Fitting a minibinder to a strand edge and an aromatic surface

The edge of a beta sheet offers backbone groups that need hydrogen-bond partners, while the greasy side chains beside it need cover from water. Our site poses both problems at once, with charged residues around its rim. It belongs to a putative ring-cleavage extradiol dioxygenase from Nitrososphaeraceae, and the sequence may represent just one domain. Nothing here is measured at the bench: structures and outcomes alike are computed predictions.

The target: MKQNSNSRKKSSNRQRSNNKDIKNDKMKVRKVIETCIYSHDLGSLKKFYSDILGLKVVDEEEGKFVFLKAGASMLLVFNSDRTFPSNDKLPPHGAYGNIHFALEIETGDYEKWKEHLAQNGVAIELEVNWKEARSLYFRDPSGNLVELITPGAWPVDC

The starting binder: QENDDEPLLVDFNDPEATRAFLEKRERLYEAWRASGLPADEYLSPRQQAALIVYKMQLRLMKRRGE

A model of the two together, with the target as the first chain:
């Protein structure tokens, strides 16, 4: 009797049959835990992601960064003037130009999100019905292409 | 330049709409590449988003064996 209840209190006298479980717990990456974006105007991005998209601000420092929670992951917004030009205090990091990334939403909320974006003056550039998912494409105030997508397009675990 | 020819809705569950979208974006991509210009000088914002969608759809079809 060996289910995870293999735990069991039971006991007692299990031989080496559990070695495969230990082996399966070896090193692995679990997920992408943060996505970083860069802007000259943190205030506009903070309002967009927190007030319109509803991401929770977890930490911030005026003029430097805003860190927001997006479900089980983080969106980190950096001031590109502090991380992009060479800076003797920290190695420079950043990205040139606009980027694209996607945030997952519930399938049942798709039409509510579409209406919410419209009511908040966010122009939807494309709406896409994929085979197994749907997406809304729009821009943040810095011109990055943001996508809200329902689950199903990728073989990822929820 | 504004391009009103790009659709606001793309429905890849419609086979004819899929073929039309993919063929038109393939021609747009080839024309852009032939121009030698940066994307923001040749393509409208909507055209840029449409090419991102085009490439993603091709990738998803390849993964499905289509």
């Amino acid at each position: 009797m060996k289910q995870n209840s293999n735990s069991r209190k039971k006991s007692s006298n299990r031989q080496r049959s559990n070695n495969k479980d230990i082996k399966n717990d070896k090193m692995k990456v679990r997920k992408v835990i943060e996505t970083c974006i860069y802007s000259h105007d943190l205030g506009s991005l903070k309002k967009f992601y927190s007030d319109i998209l509803g991401l929770k601000v977890v930490d911030e420092e005026e003029g430097k960064f805003v860190f927001l929670k997006a479900g089980a992951s983080m969106l980190l917004v950096f001031n590109s003037d502090r991380t992009f030009p060479s800076n003797d205090k920290l190695p420079p990091h950043g990205a040139y130009g606009n980027i694209h990334f996607a945030l997952e939403i519930e399938t049942g909320d798709y039409e509510k999100w579409k209406e919410h974006l419209a009511q908040n003056g966010v122009a939807i550039e494309l709406e896409v019905n994929w085979k197994e998912a749907r997406s809304l494409y729009f821009r943040d105030p810095s011109g990055n292409l943001v996508e809200l997508i329902t689950p199903g397009a990728w073989p990822v675990d929820c | 330049q504004e391009n009103d020819d790009e659709p606001l809705l793309v429905d890849f569950n419609d086979p004819e709409a899929t073929r039309a979208f993919l063929e038109k974006r393939e021609r747009l991509y080839e024309a852009w590449r032939a121009s030698g210009l940066p994307a923001d000088e040749y393509l409208s914002p909507r055209q840029q988003a449409a090419l991102i969608v085009y490439k993603m759809q091709l990738r998803l079809m390849k993964r499905r064996g289509e």

The binder has 66 residues, and every residue we name above that number is the target's. A short binder strand pairs with the backbone of target E127 and N129, while the binder's second helix lies across a surface that includes Y137, W130 and W154. Each trial makes one or more swaps in the parent, the best design so far, and is judged against it.

Trial 1. We begin with R59S in the second helix, where the arginine only grazes target W154. The swap is predicted to be beneficial, and S59 enters the parent. Serine grazes the same ring, and binder V10 loses its contact with target V128, so the contacts do not explain the gain. Perhaps a long, charged side chain is a burden where it finds no partner.

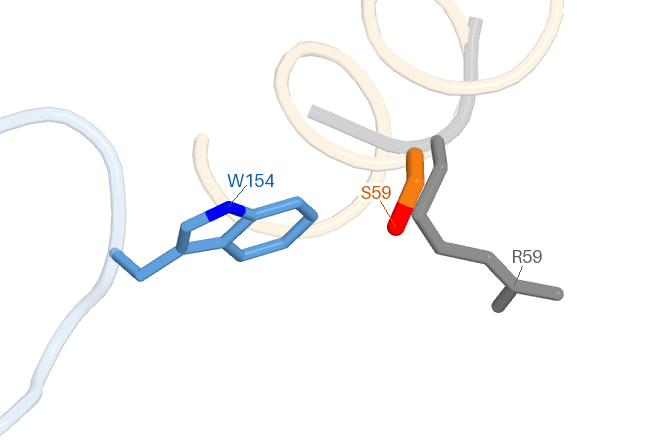
R59S beside target W154, with the old side chain gray, the new one orange and the target's residues blue. The close-ups each come from a single predicted structure, whose polar contacts are dashed; the description keeps to bonds found in a majority of the models.

Trial 2. Next come V53F and R64K. Binder V53 nestles among target L126, V128, W130 and Y137, and R64 rests against K131. Together they are computed to be strongly unfavorable, and the model cannot place the binder reliably. Crowding by a phenyl ring in a space that suits valine is a plausible cause, though the lysine may share the blame.

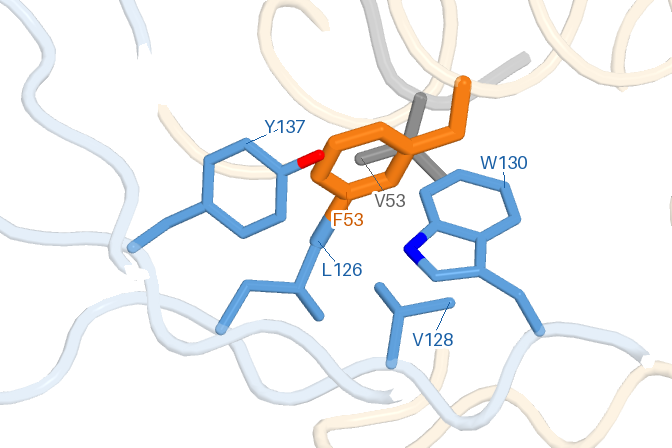
V53F with target L126, V128, W130 and Y137.

Trial 3. Q57V, R63V and E66Q all fall toward the binder's C terminus. Q57 skims target W130, R63 leans on P155, and E66 forms a salt bridge with K131. The set is predicted to be markedly deleterious. V57 now lies against W130, V63 still meets P155, and Q66 touches K131 without the charge pairing. Binder R64 leaves K131 for E132 and the backbone of G152 and A153, while M56 loses W154. Valine is a poor helix former, so these swaps may distort the helix end, but we cannot single one out.

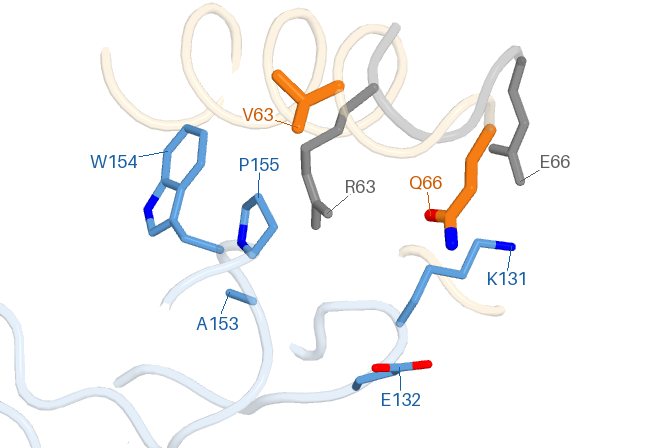
R63V and E66Q with target K131, E132, A153, W154 and P155.

Trial 4. Now we combine L9F, F12L and M56W. Binder L9 sits against target E127, F12 covers V128 and W130 while bonding to the N129 backbone, and M56 touches W130 and W154. The result is computed to be highly unfavorable, with no dependable binding arrangement. Tryptophan may be too bulky at 56, although the strand and its following loop change at the same time.

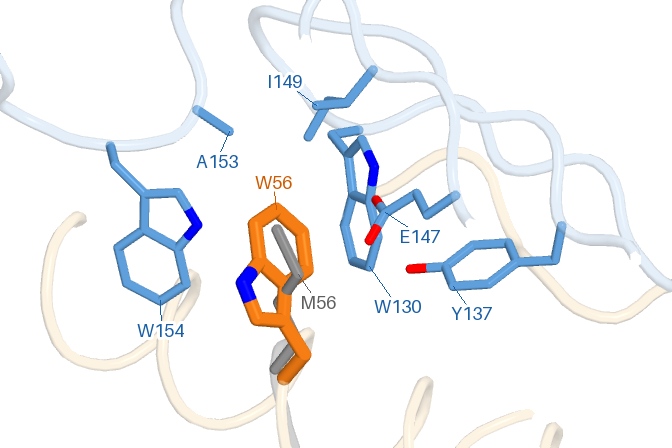
M56W, overlaid on the parent's pose, with target W130, Y137, E147, I149, A153 and W154.

Trial 5. R64Y stands alone, replacing an arginine that lies against target K131. It is predicted to be neutral, so the parent stays. Tyrosine also lies against K131, and binder E66 loses its salt bridge to that lysine. Removing a positive charge beside K131 may offset the lost bridge, or neither may matter much.

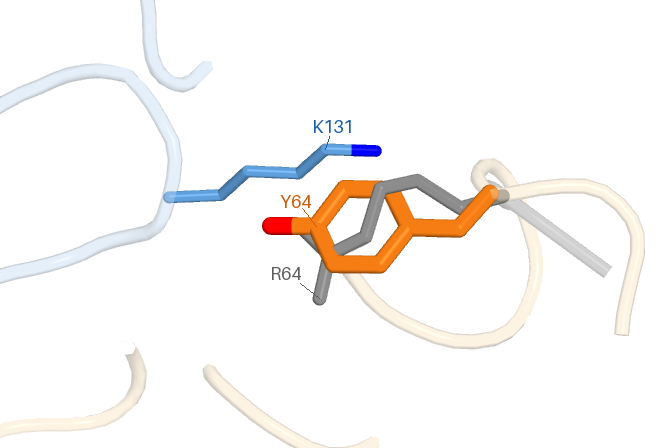
R64Y next to target K131.

Trial 6. Here L9M joins R64V, at positions touching target E127 and K131 respectively. The prediction is essentially unchanged, and neither swap is kept. M9 reaches N129 as well as E127, V64 hardly meets K131, binder V10 regains V128, and the E66 salt bridge disappears again. Strand pairing uses the backbone, which may explain the latitude at position 9.

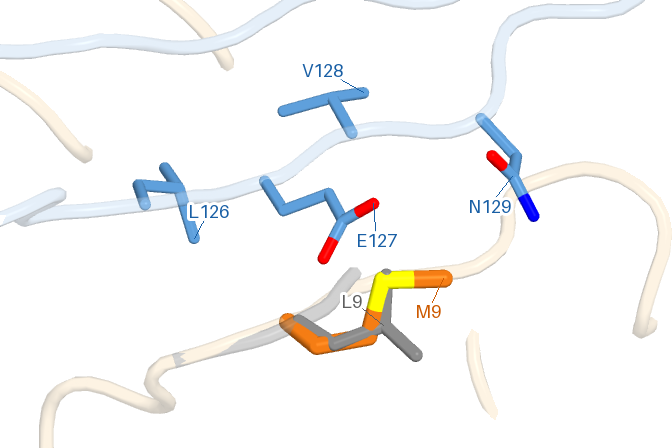
L9M with target L126, E127, V128 and N129.

Trial 7. We turn to F12N, P45K and E66F. In the parent, F12 covers target V128 and W130, the P45 backbone hydrogen-bonds to R139, and E66 pairs with K131. This combination is predicted to be severely deleterious, leaving the binder's position uncertain. A small amide is a poor cover for hydrophobic groups, which makes F12N a reasonable suspect, though it is not tested alone.

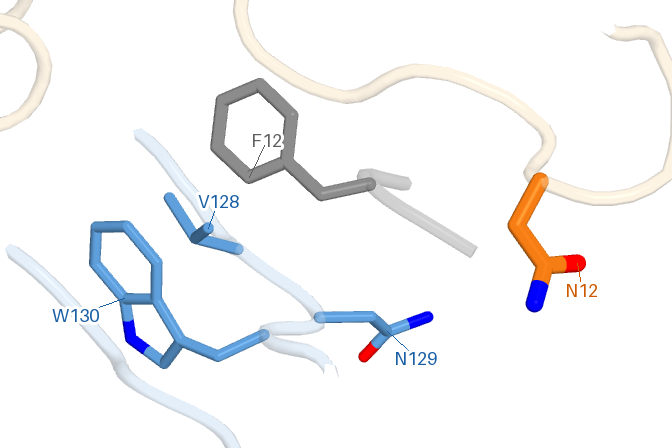
F12N, overlaid on the parent's pose, with target V128, N129 and W130.

Trial 8. The swaps are R25Y, P45N and E66Q. Binder R25, in the first helix, has no lasting target contact, while P45 bonds to R139 and E66 to K131. Their combined effect is predicted to be neutral, and the parent stands. Y25 stays off the interface, N45 keeps the backbone bond and adds contact with R139, and V10 regains V128. Q66 only brushes K131, again suggesting that the salt bridge is dispensable.

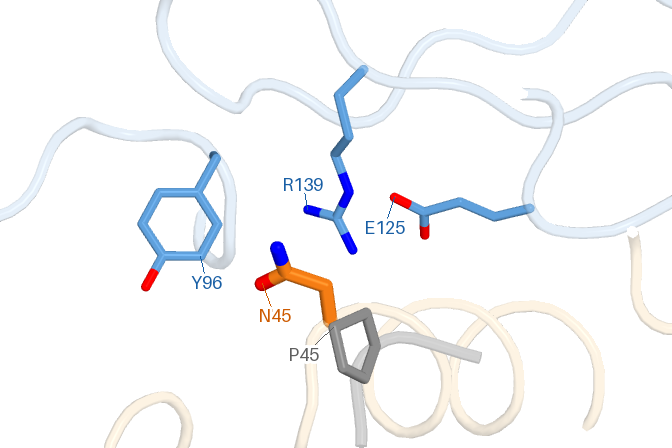
P45N with target Y96, E125 and R139.

Trial 9. A49G, R63E and R64Y alter helix residues that touch target L145, P155 and K131, in that order. The computed outcome is level with the parent, which we retain. G49 makes only faint contact with E125, R139 and L145, E63 stays against P155, and Y64 hydrogen-bonds to the A153 backbone. Binder V10 and S59 also settle against V128 and W154. Small gains and losses may be cancelling.

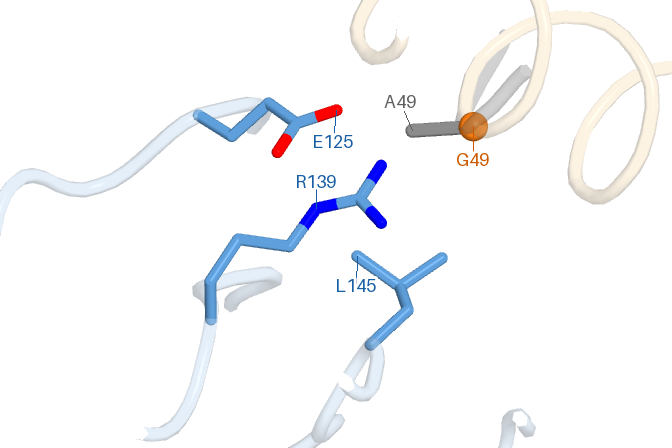
A49G with target E125, R139 and L145.

Trial 10. P45R and R46Q sit at the start of the second helix, where P45 bonds through its backbone to target R139 and R46 grazes E125. The pair is computed to be favorable, and both are carried forward. R45 keeps the backbone bond and lies along R139 despite their like charges. Q46 hydrogen-bonds to the E125 backbone, and V10 regains V128. This end of the helix may be better anchored, though the trial cannot divide the credit.

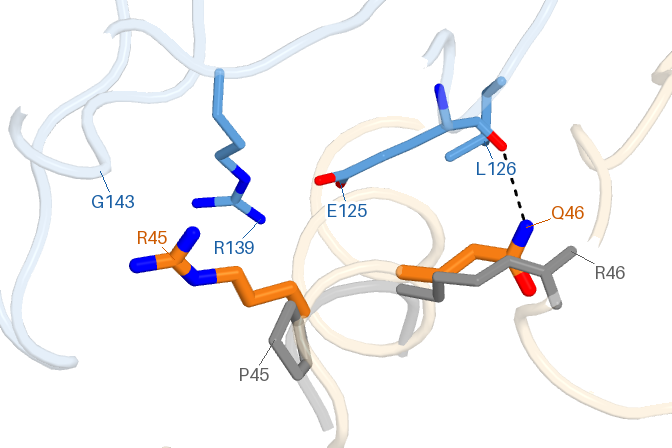
P45R and R46Q with target E125, L126, R139 and G143.

Trial 11. On this parent we try A39R, R63K and R64I. Binder A39 is a loop residue with no regular target contact, R63 touches P155, and R64 touches K131. The prediction is strongly deleterious. R39 brushes target N98, K63 keeps P155 and bonds to the A153 backbone, and I64 only skims K131. These modest changes do not account for so large a loss.

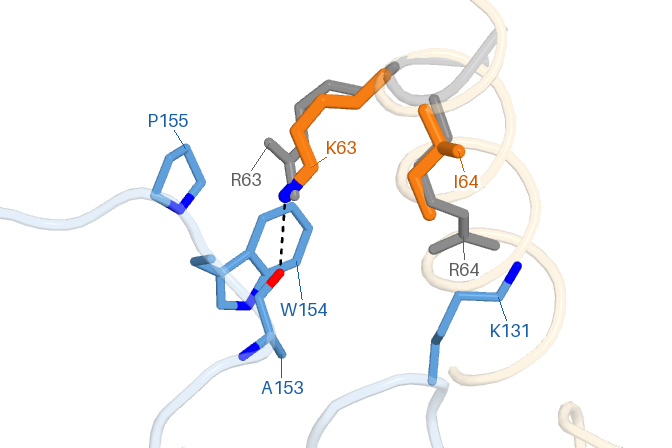
R63K and R64I with target K131, A153, W154 and P155.

Trial 12. N13V, R45S and V53M span the site. Binder N13 hydrogen-bonds to the target W130 backbone, R45 engages R139, and V53 fills its hydrophobic pocket. The trio is computed to be very unfavorable, and no trustworthy pose emerges. As in trial 2, a larger residue at 53 accompanies the loss, consistent with a tight pocket. But valine at 13 also lacks a hydrogen-bonding side chain, and R45S may contribute.

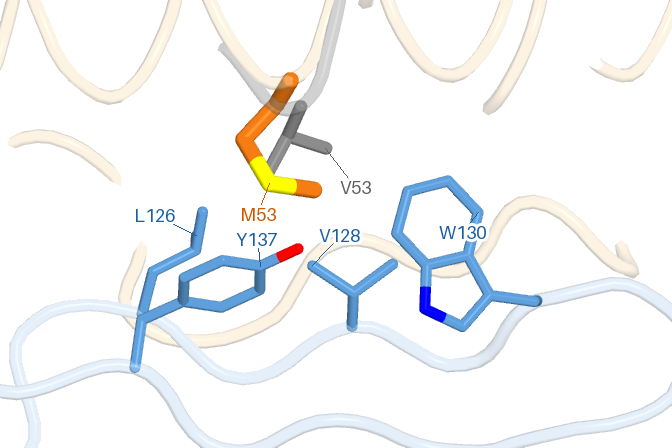
V53M with target L126, V128, W130 and Y137.

Trial 13. R45N by itself replaces the arginine lying along target R139. It is predicted to be deleterious, so R45 stays. Asparagine preserves both the backbone bond and the contact with R139, and it removes the like-charge pairing, so the contacts offer no clear reason. Arginine's greater length or stronger helix preference may outweigh the repulsion.

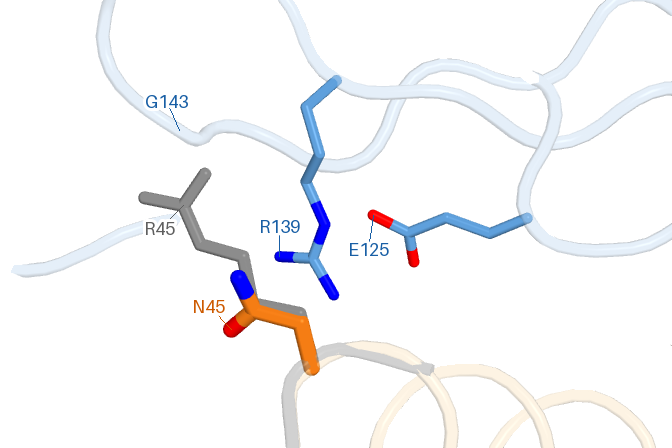
R45N with target E125, R139 and G143.

Trial 14. We take A31E, R63I and R64Y together. Binder A31, in the first helix, makes no consistent target contact, while R63 and R64 meet P155 and K131. The combination is predicted to be beneficial and becomes the parent. E31 remains off the interface, I63 touches both W154 and P155, and Y64 lies against P155 while bonding to the A153 backbone. Binder S59 and L60 gain contact with W154 and A153 respectively. The helix end seems to fit this largely nonpolar loop more closely. Since R64Y alone is neutral in trial 5, any benefit from it probably depends on context.

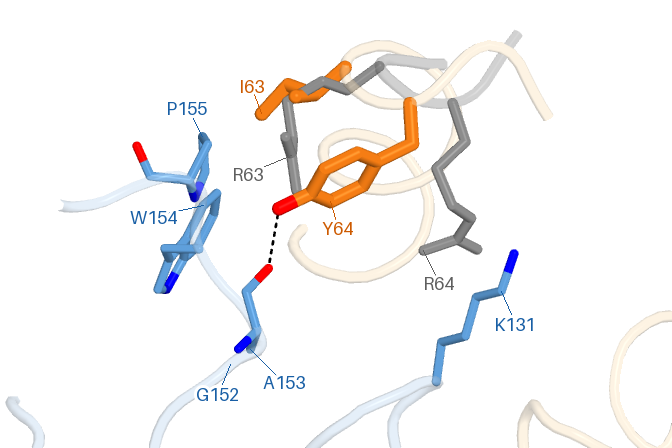
R64Y and R63I with target K131, G152, A153, W154 and P155.

Trial 15. F12L is now tested alone, at the binder loop position covering target V128 and W130. The swap is computed to be unfavorable, and F12 remains. Leucine keeps those contacts and the backbone bond to N129. However, binder N13 trades its bond to W130 for contact with K131, and S59 and L60 lose W154 and A153. The broad aromatic ring may help seat both the loop and the helix.

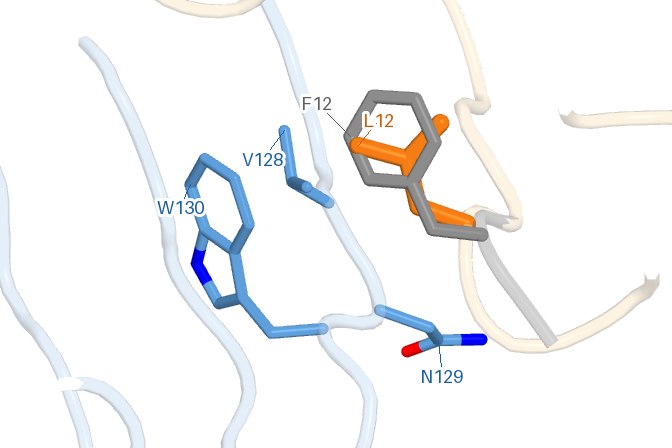
F12L with target V128, N129 and W130.

Trial 16. R45P restores proline opposite target R139, and M56R replaces the methionine touching W130 and W154. This pair is predicted to be deleterious, and we keep neither. P45 retains only the backbone bond, while R56 touches both tryptophans and forms a salt bridge with target E147. That bridge may not repay the cost of putting a charge among aromatic rings, but losing R45 could also explain the result, as trial 13 suggests.

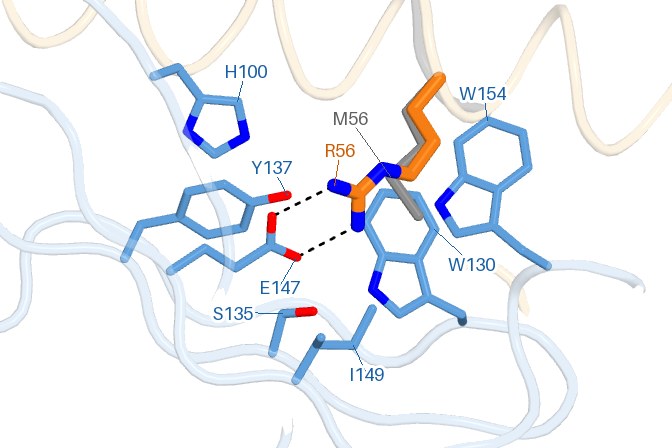
M56R with target H100, W130, S135, Y137, E147, I149 and W154.

The best design is therefore that of trial 14, carrying A31E, P45R, R46Q, R59S, R63I and R64Y. It is predicted to be much more favorable than the start, and its interface is modelled with confidence.

The final binder: QENDDEPLLVDFNDPEATRAFLEKRERLYEEWRASGLPADEYLSRQQQAALIVYKMQLSLMKIYGE

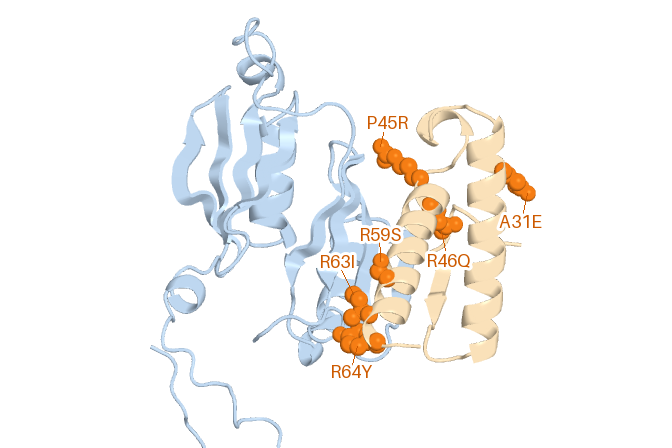
The whole final complex, with the target pale blue, the binder pale orange and the side chains that differ from the start as orange spheres.

So what does this target want? The predictions favor a binder strand whose L8 and V10 pair with the target backbone along E125, E127 and N129, followed by aromatic F12 over V128 and W130, and N13 bonding to the W130 backbone. Along the helix they favor a nonpolar face: A49 against L145, I52 against H100, compact V53 in its pocket, and M56 and L60 against W130 and W154.

At the start of that helix, the predictions prefer arginine to asparagine at 45, in a design where Q46 bonds to the E125 backbone. Toward its end they prefer serine to arginine at 59 and, as part of a combined swap, I63 and Y64 against the target's A153 to P155 loop. The salt bridge from binder E66 to K131 appears optional. They argue against shrinking F12 and, less firmly because those swaps never come alone, against enlarging V53 or putting a bulky ring or a charge at 56.